# Nanobody replacements against an archaeal UspA-related protein

The site on this archaeal nucleotide-binding protein, a relative of the universal stress protein UspA, posed a mixed chemical problem. Arginine and lysine side chains lay among leucines and isoleucines, beside a strand with backbone groups available for hydrogen bonding. A binder had to accommodate positive charge, nonpolar surface and strand geometry together.

Target sequence: MHLLLCLGPGEPAVDAFDSAVERATEADDDVTVAVFGDSEDRERLTAHARDRLEGVDVPAELRELESDPASRLVELAEEEGVDRIVLSGGERSPLGKIQLSRVAEFVLLNATTTVTLIR

Starting nanobody (VHH): QVQLVESGGGLVQAGGSLRLSCAASGSGLRVVIMGWYRQAPGKQRELVAVITNGGGTEYADSVEGRSTISSDNAKNTVYLQLSSLKPEDTAVYYCNAFWEDLDDSRVEDVYWGQGTQVTVSS

The two are predicted to dock like this:
């Protein structure tokens, strides 16, 4: 499959990204990584992504998203023809509800592509 | 492999009622949340109601008191009872499901149905 891996600021998002890379490697999937956040976060997260992808034996591409990350993720998934968009699922509420970031919620509601959530 | 089959839409008079149903099927996955969303022409898709496999529910303000979501977990089927319908409830109603991966409980896939039209005439 071709996956769009979404990497934004925060440890849950970084942990989800690391898990997604491991799973993609095991499944021999192709990946596109989209990094978003403010300028400092993007620099740090891009370096993290490159480090994780350096030893990976699957095709991988990296994209930085400077503005409107939620809309840009949906557009990028369509442009690249990806099979899945992979996002952090965040934490569940005490009632078992999924609490999603603003970006993840927008992508879930607006993408025609299948969404995978990793916690 | 994963399919959501929606039914129960149609044309109804204002003040009437409808029951929507959505059956989920697929192997290797466990349904943990099912929900109903709707999209009116020219609008964004919005939440109507969700139910967890533990029975927890959440409703949008616009339908609270006029809707009931329920499930038959043995059939992986969710029902949405709408009553006191208004013309502004006219929309395509979409079912979705969150599917937990049986081999990795941290992973959930979200699937959508094709939608069912609800039209409320005045």
């Amino acid at each position: 499959m071709h996956l769009l891996l979404c990497l934004g600021p925060g440890e849950p998002a970084v942990d989800a990204f690391d898990s997604a890379v491991e799973r993609a490697t095991e499944a021999d999937d192709d990946v596109t990584v989209a990094v978003f956040g403010d300028s400092e976060d993007r620099e740090r997260l891009t370096a993290h992504a490159r480090d994780r992808l350096e030893g990976v034996d699957v095709p991988a591409e990296l994209r930085e998203l400077e503005s409107d990350p939620a809309s840009r993720l949906v557009e990028l998934a369509e442009e690249e023809g990806v099979d899945r968009i992979v996002l952090s699922g965040g934490e569940r509420s005490p009632l078992g509800k999924i609490q999603l970031s603003r970006v993840a919620e927008f992508v879930l509601l607006n993408a025609t592509t299948t969404v995978t959530l990793i916690r | 492999q994963v399919q959501l089959v929606e039914s129960g839409g149609g044309l109804v008079q204002a003040g009437g009622s409808l029951r929507l149903s959505c059956a989920a099927s697929g192997s290797g996955l466990r349904v943990v949340i099912m929900g109903w969303y709707r999209q009116a022409p020219g609008k964004q898709r919005e939440l109507v109601a969700v139910i967890t496999n533990g029975g927890g529910t959440e409703y949008a303000d616009s339908v609270e008191g006029r809707s009931t979501i329920s499930s038959d977990n043995a059939k992986n089927t969710v029902y949405l009872q709408l009553s006191s319908l208004k013309p502004e409830d006219t929309a395509v109603y979409y079912c979705n499901a969150f599917w937990e991966d049986l081999d990795d409980s941290r992973v959930e896939d979200v699937y959508w149905g094709q939608g069912t039209q609800v039209t409320v005439s005045s």

All structures and outcomes described here came from computation, and none was measured. Numbering is sequential along each chain and follows no antibody scheme.

In the starting model, the binder's CDR3 ran along the target strand, with backbone hydrogen bonds to V115, L117 and R119, while its acidic side chains paired with target R23, R84, R92 and R119. Binder I33 and F98 met target I98, and framework residues Y37 and W112 covered target L109. Each candidate was built on, and compared with, the best design so far, called the template. All replacements were in the binder.

## V32→I/R106→A/V107→I/D109→E

This candidate underperformed heavily in silico. In the template, binder R106 had hydrogen-bonded to target S19, V107 had rested against target R23 and I118, and D109 had engaged target R84 and T116; CDR1 residue V32 only grazed target R92. The new complex could not be modelled reliably, so no single replacement could be blamed.

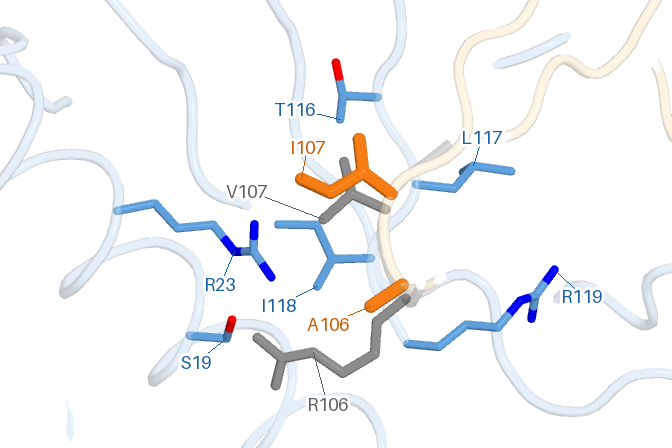
V107→I and R106→A near target S19, R23, I118 and R119, with old side chains in gray, new ones in orange and target residues in blue. The close-ups each come from a single predicted structure, whose polar contacts are dashed; only those that persist from model to model count as bonds in the text.

## D101→W

D101→W was predicted to be neutral, and the template was retained. The CDR3 aspartate's salt bridge to target R23 gave way to tryptophan packing against the same arginine, which lost its contact with binder V107. An indole can lie flat against arginine and may have compensated for the missing charge.

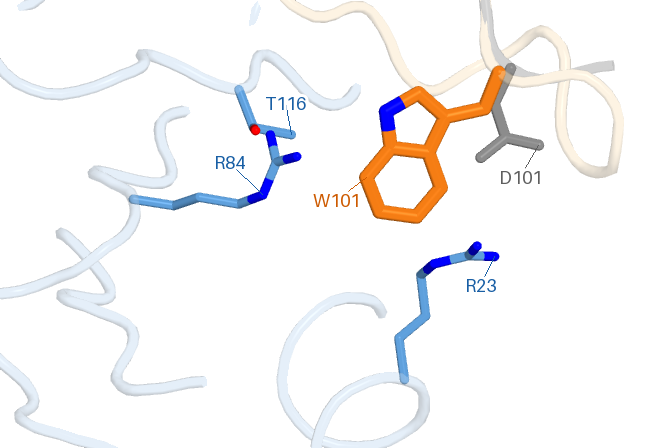
D101→W with target R23, R84 and T116.

## V107→M/D109→Y/V110→K

These replacements came out far behind in the prediction, and no dependable binding geometry emerged. They removed the CDR3 carboxylate facing target R84 and put a charged lysine where V110 had nestled against target L108 and L117. Either change could have been costly, as could the longer side chain at binder position 107.

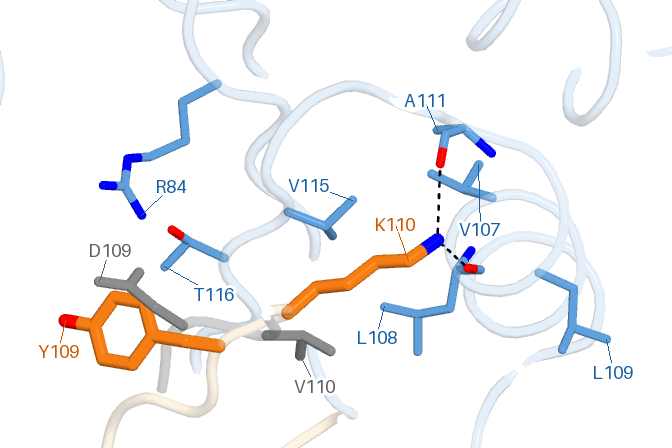
V110→K and D109→Y near target R84, L108, V115 and T116.

## D109→W

On its own, D109→W was predicted to be strongly deleterious. The aspartate had formed a salt bridge with target R84 and a hydrogen bond with target T116, whereas the tryptophan variant could not be placed with confidence. A large indole probably suited this polar spot in the paired strands poorly.

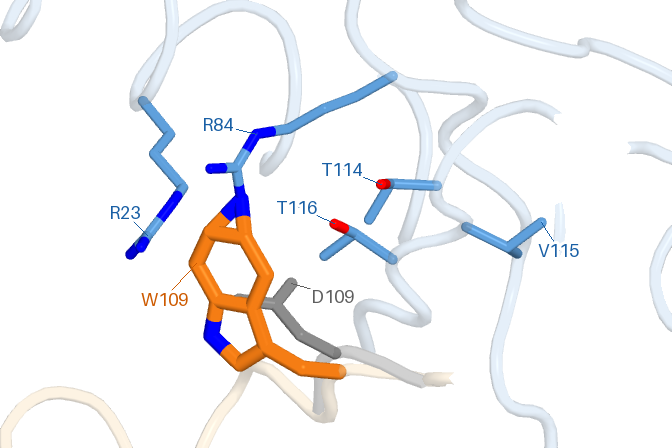
D109→W beside target R84 and T116.

## F98→E

F98→E underperformed by a wide margin in silico. The CDR3 phenylalanine had covered target I98 and L117, but glutamate only brushed those residues and target R92. The salt bridge from binder D101 to target R23 also disappeared. Placing a carboxylate against a hydrophobic patch was the likely cost.

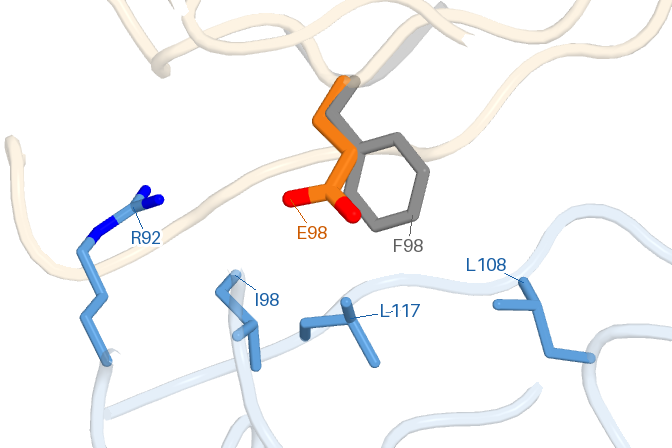
F98→E near target R92, I98 and L117.

## V32→T/D101→E/D109→H

This candidate outperformed the starting design in silico and became the template. Binder T32 hydrogen-bonded to target R92, which valine had scarcely reached, and E101 preserved the salt bridge to target R23. H109 gave up the ionic pairing with target R84 but both hydrogen-bonded to and lay against R84 and T116, as a compact polar ring can. Binder S105 also gained a backbone hydrogen bond to target R119. The credit could not be divided among the replacements.

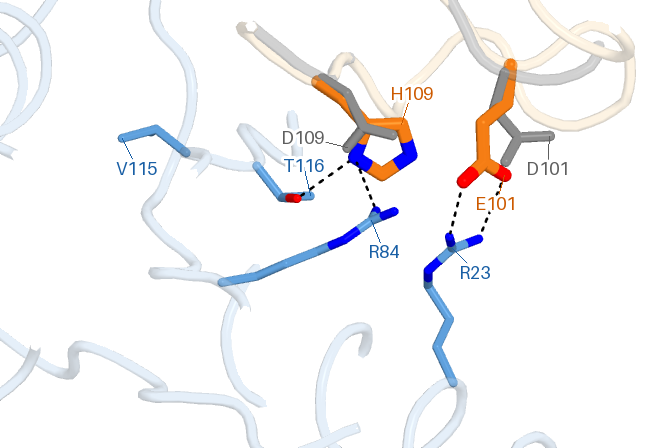
D109→H and D101→E with target R23, R84 and T116.

## F98→W

F98→W came out behind in the prediction. Tryptophan kept the contacts with target I98 and L117 and extended to target L108, yet binder R106 lost its hydrogen bond to target S19 and framework W112 left target L109. The larger ring may have shifted the binder enough to disturb contacts elsewhere.

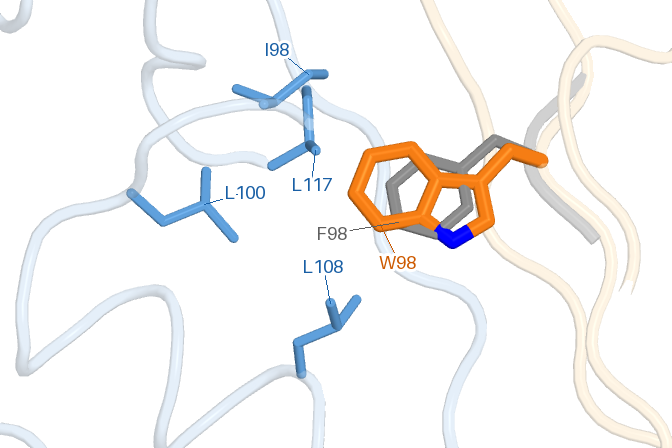
F98→W among target I98, L100, L108 and L117.

## R106→S/V107→P/E108→W/Y111→F

The combination was predicted to be highly deleterious. Binder S106 lacked the arginine's hydrogen bonds to target S19 and the R119 backbone, and F111 lacked the hydroxyl presumably used to bond to target R84. W108 kept the backbone pairing with target L117 but exchanged salt bridges to target R92 and R119 for broad packing. P107 still touched target R23, although binder E101 lost its salt bridge there. The polar losses together may have outweighed the added nonpolar contact.

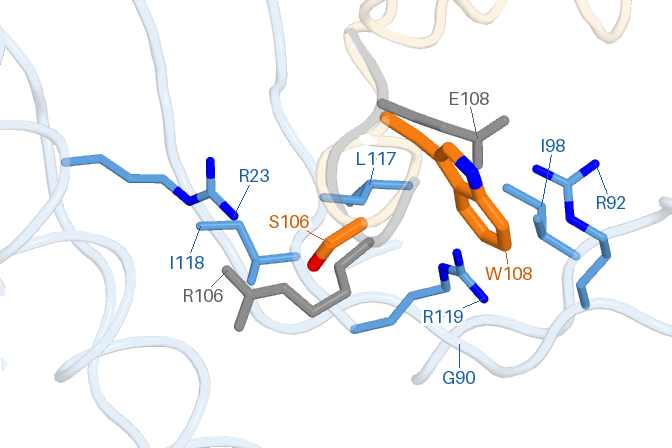
E108→W and R106→S near target R92, I98, L117 and R119.

## E101→D/D104→E/E108→Y/V110→T

This candidate fell far behind the template in the prediction and yielded no trustworthy complex. It altered the reach of both CDR3 acids paired with target R23, removed the charge facing target R92 and R119, and introduced a hydroxyl beside target L108 and L117. Their individual effects could not be separated.

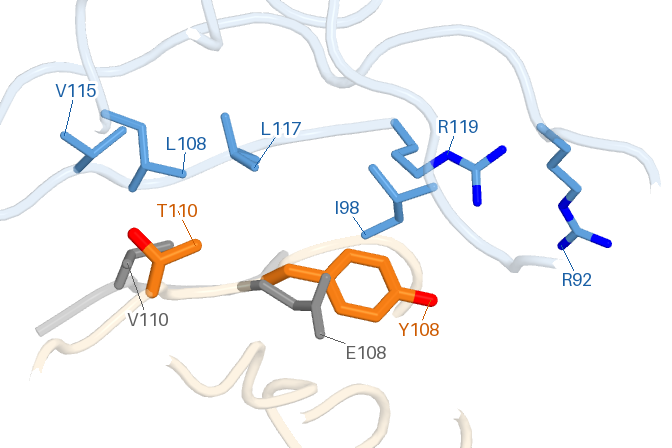
E108→Y and V110→T near target R92, L108, L117 and R119.

## H109→E

H109→E underperformed in silico. Glutamate restored a salt bridge to target R84 but lost the histidine's packing and its hydrogen bond to target T116, while binder S105 lost its backbone bond to target R119. Engaging both R84 and T116 appeared to matter more than complementing the arginine's charge.

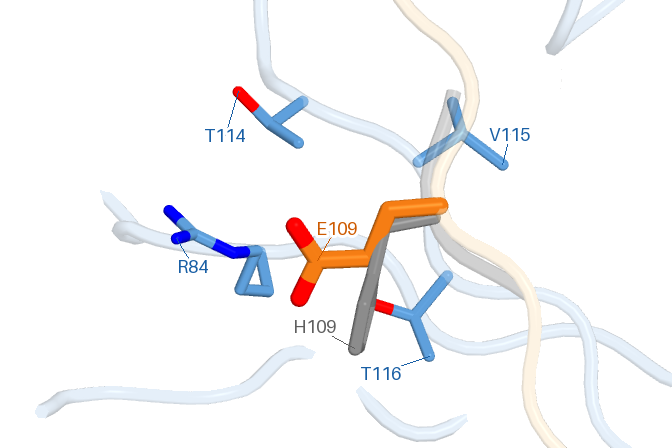
H109→E beside target R84 and T116.

## I33→Q

I33→Q was predicted to be beneficial and was carried forward. By this stage the CDR1 isoleucine made only glancing contact with target R92, G96 and I98. Glutamine lay against target K97 and hydrogen-bonded to the backbone of target I98, suggesting that its amide satisfied a group that isoleucine could not. Binder T52 gained a bond to the target L95 backbone and W112 reached target L108, although H109 and Y111 loosened their hold on target R84.

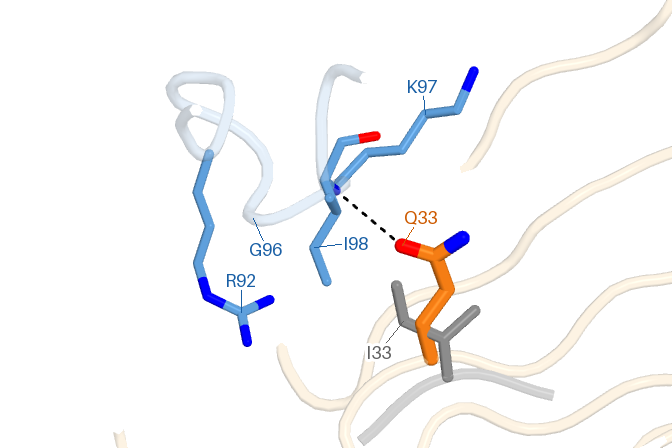
I33→Q near target R92, G96, K97 and I98.

## E108→I

E108→I came out ahead in the prediction and gave the next template. The CDR3 residue surrendered its salt bridge to target R92, kept its backbone bond to target L117 and now contacted target I98. Binder T32 engaged R92, and Q33 added packing with target I98, while the contacts of binder T52 with target L95 and binder V110 with target L117 lapsed. Isoleucine favors strand conformations and plausibly suited the nonpolar surroundings, with R92 finding another partner.

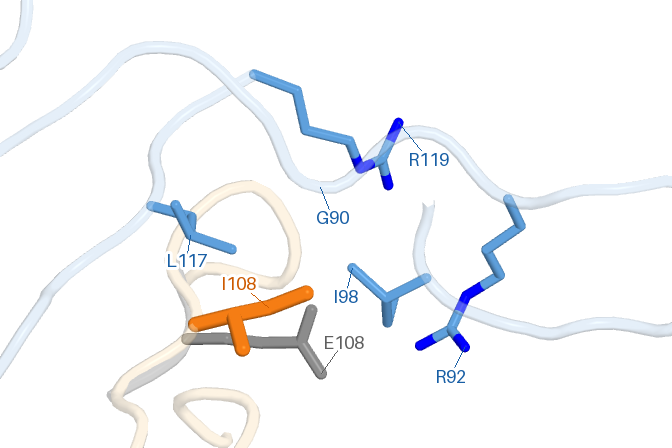
E108→I near target G90, R92, I98 and L117.

## T32→P/T52→S/F98→Q/V107→I

These replacements underperformed severely in silico. Binder P32 and S52 no longer held target R92 and K97, respectively, and Q98 left target I98 for a faint contact with target P94. Binder Q33 also lost its grip on target K97 and I98. I107 remained against target R23 and binder I108 reached target R119, so the damage appeared to center on the target's 92–98 segment.

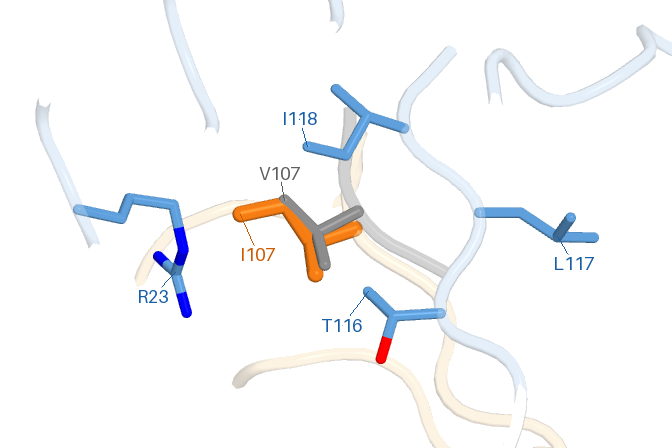
V107→I with target R23, T116, L117 and I118.

## T32→I/F98→Y/W99→F/S105→P

This candidate outperformed the template in silico and replaced it. Binder I32 moved from target R92 to target I98, where Y98 maintained the aromatic contact, and CDR2 residue N53 took up hydrogen bonding to R92. P105 made a backbone hydrogen bond to target R119, which serine had hardly contacted, perhaps because proline stiffened the loop. Binder position 99 had no persistent target partner before or after. Binder I108 shifted from target I98 to G90, and Q33 lost contact with target K97. No replacement was isolated as the cause of the gain.

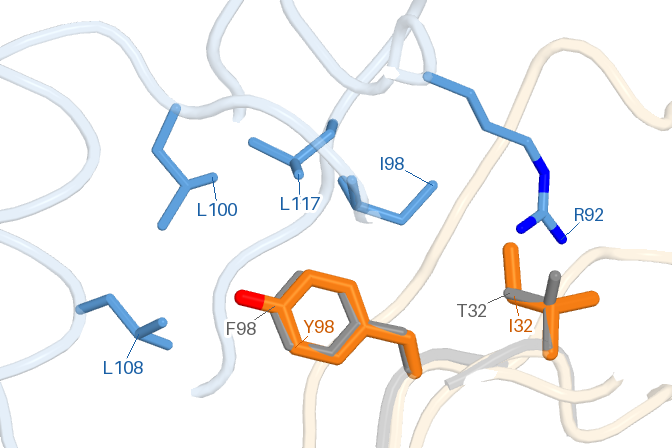
F98→Y and T32→I near target R92, I98 and L117.

## V110→P

V110→P made no appreciable difference in the prediction and was not kept. Proline, which has no amide hydrogen, lost the backbone bond to target V115 but contacted V115 and L117 in addition to target L108. Binder I32 and I108 gained packing with target R92 and R119, respectively, while H109 lost packing with target R84. The added surface may have offset the missing bond.

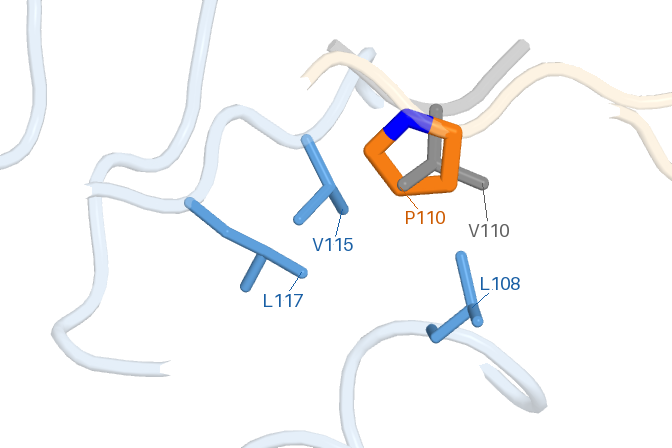
V110→P against target L108, V115 and L117.

## I32→S/Y98→N/H109→L/Y111→F

A strongly deleterious effect was predicted for this set. Binder S32 and N98 largely abandoned target I98, and neither L109 nor F111 of the binder could hydrogen-bond to target R84; the leucine kept only packing with target T116. Binder I108 picked up target I98 and L117, and E100 switched from target R119 to R92, displacing or replacing N53. These adjustments apparently could not make up for polar residues facing the hydrophobic patch and nonpolar ones facing R84.

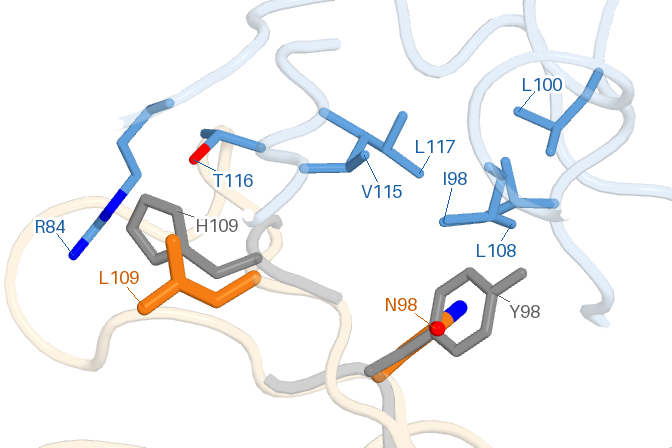
H109→L and Y98→N near target R84, I98, T116 and L117.

## E101→D/D104→Y/H109→G

The prediction placed this candidate behind the template. Neither D101 nor Y104 of the binder maintained a salt bridge to target R23, and G109 had no side chain to offer target R84 or T116. Binder R106 traded target S19 for a salt bridge to target D15 and a bond to the R119 backbone, while Y98 reached target L117. These gains probably compensated only in part.

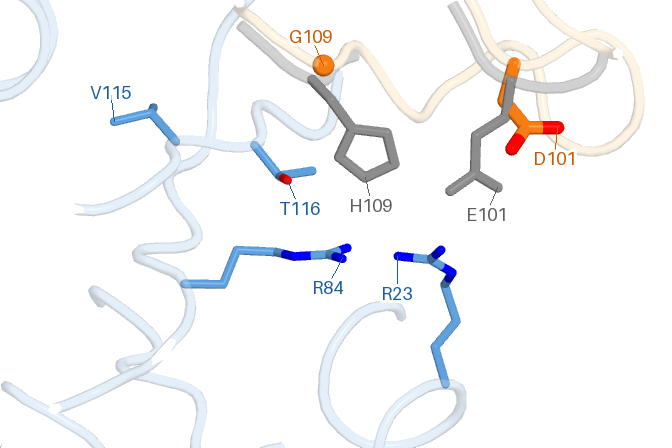
H109→G and E101→D near target R23, R84 and T116.

## I32→V

I32→V was predicted to be neutral, leaving the template unchanged. The shorter CDR1 side chain withdrew from target I98 and only skimmed target R92, which lost its hydrogen bond to binder N53. Binder I108 moved from target G90 to I98, possibly filling the gap, and V107 gained contact with target I118.

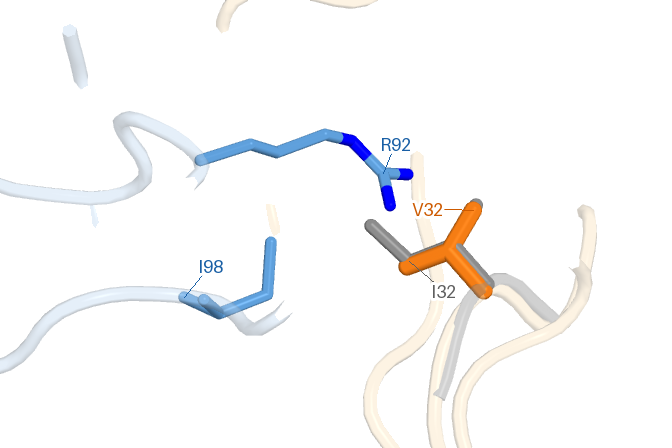
I32→V with target R92 and I98.

## The final design

The best design overall was the candidate formed by T32→I/F98→Y/W99→F/S105→P. Relative to the start it carried V32→I/I33→Q/F98→Y/W99→F/D101→E/S105→P/E108→I/D109→H. It came out far ahead of the starting nanobody in the prediction, and its interface was modelled with confidence.

Final sequence: QVQLVESGGGLVQAGGSLRLSCAASGSGLRVIQMGWYRQAPGKQRELVAVITNGGGTEYADSVEGRSTISSDNAKNTVYLQLSSLKPEDTAVYYCNAYFEELDDPRVIHVYWGQGTQVTVSS

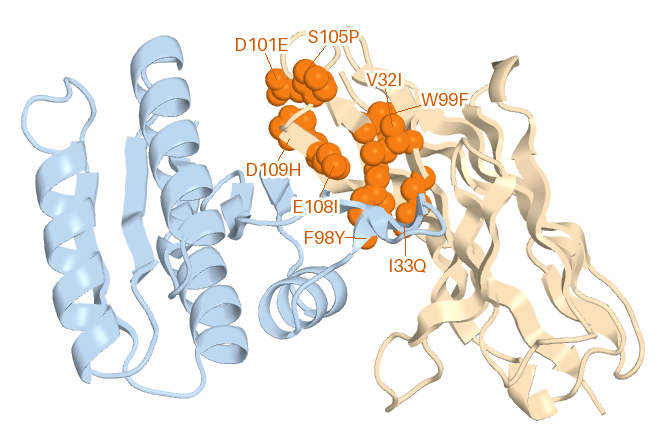
The whole final complex, with the target in pale blue, the binder in pale orange and side chains that differ from the start as orange spheres.

## What the predictions favored

The predictions favored a CDR3 paired along the target strand, with backbone bonds from binder positions 106, 108 and 110 to target R119, L117 and V115. Position 108 did better with isoleucine than glutamate, and position 110 accepted valine or proline against target L108. At binder position 109, facing target R84 and T116, the preference was for a compact hydrogen-bonding side chain: histidine surpassed glutamate, and tryptophan was strongly disfavored in place of aspartate.

The hydrophobic patch around target I98 called for phenylalanine or tyrosine at binder position 98. Glutamine at binder position 33 reached the backbone there, while position 32 tolerated isoleucine or valine. Framework Y37 and W112 covered target L109 in the final model.

At the edges, binder E101 and D104 paired with target R23, E100 with target R119 and E58 with target K97, and R106 and Y111 hydrogen-bonded to target S19 and R84. Not every salt bridge was needed, as the replacements at binder positions 101 and 108 showed. The clearest things to avoid were charge or excess bulk at binder position 98, a very large ring at position 109, and, on the weaker evidence of combined replacements, stripping away several polar CDR3 contacts at once.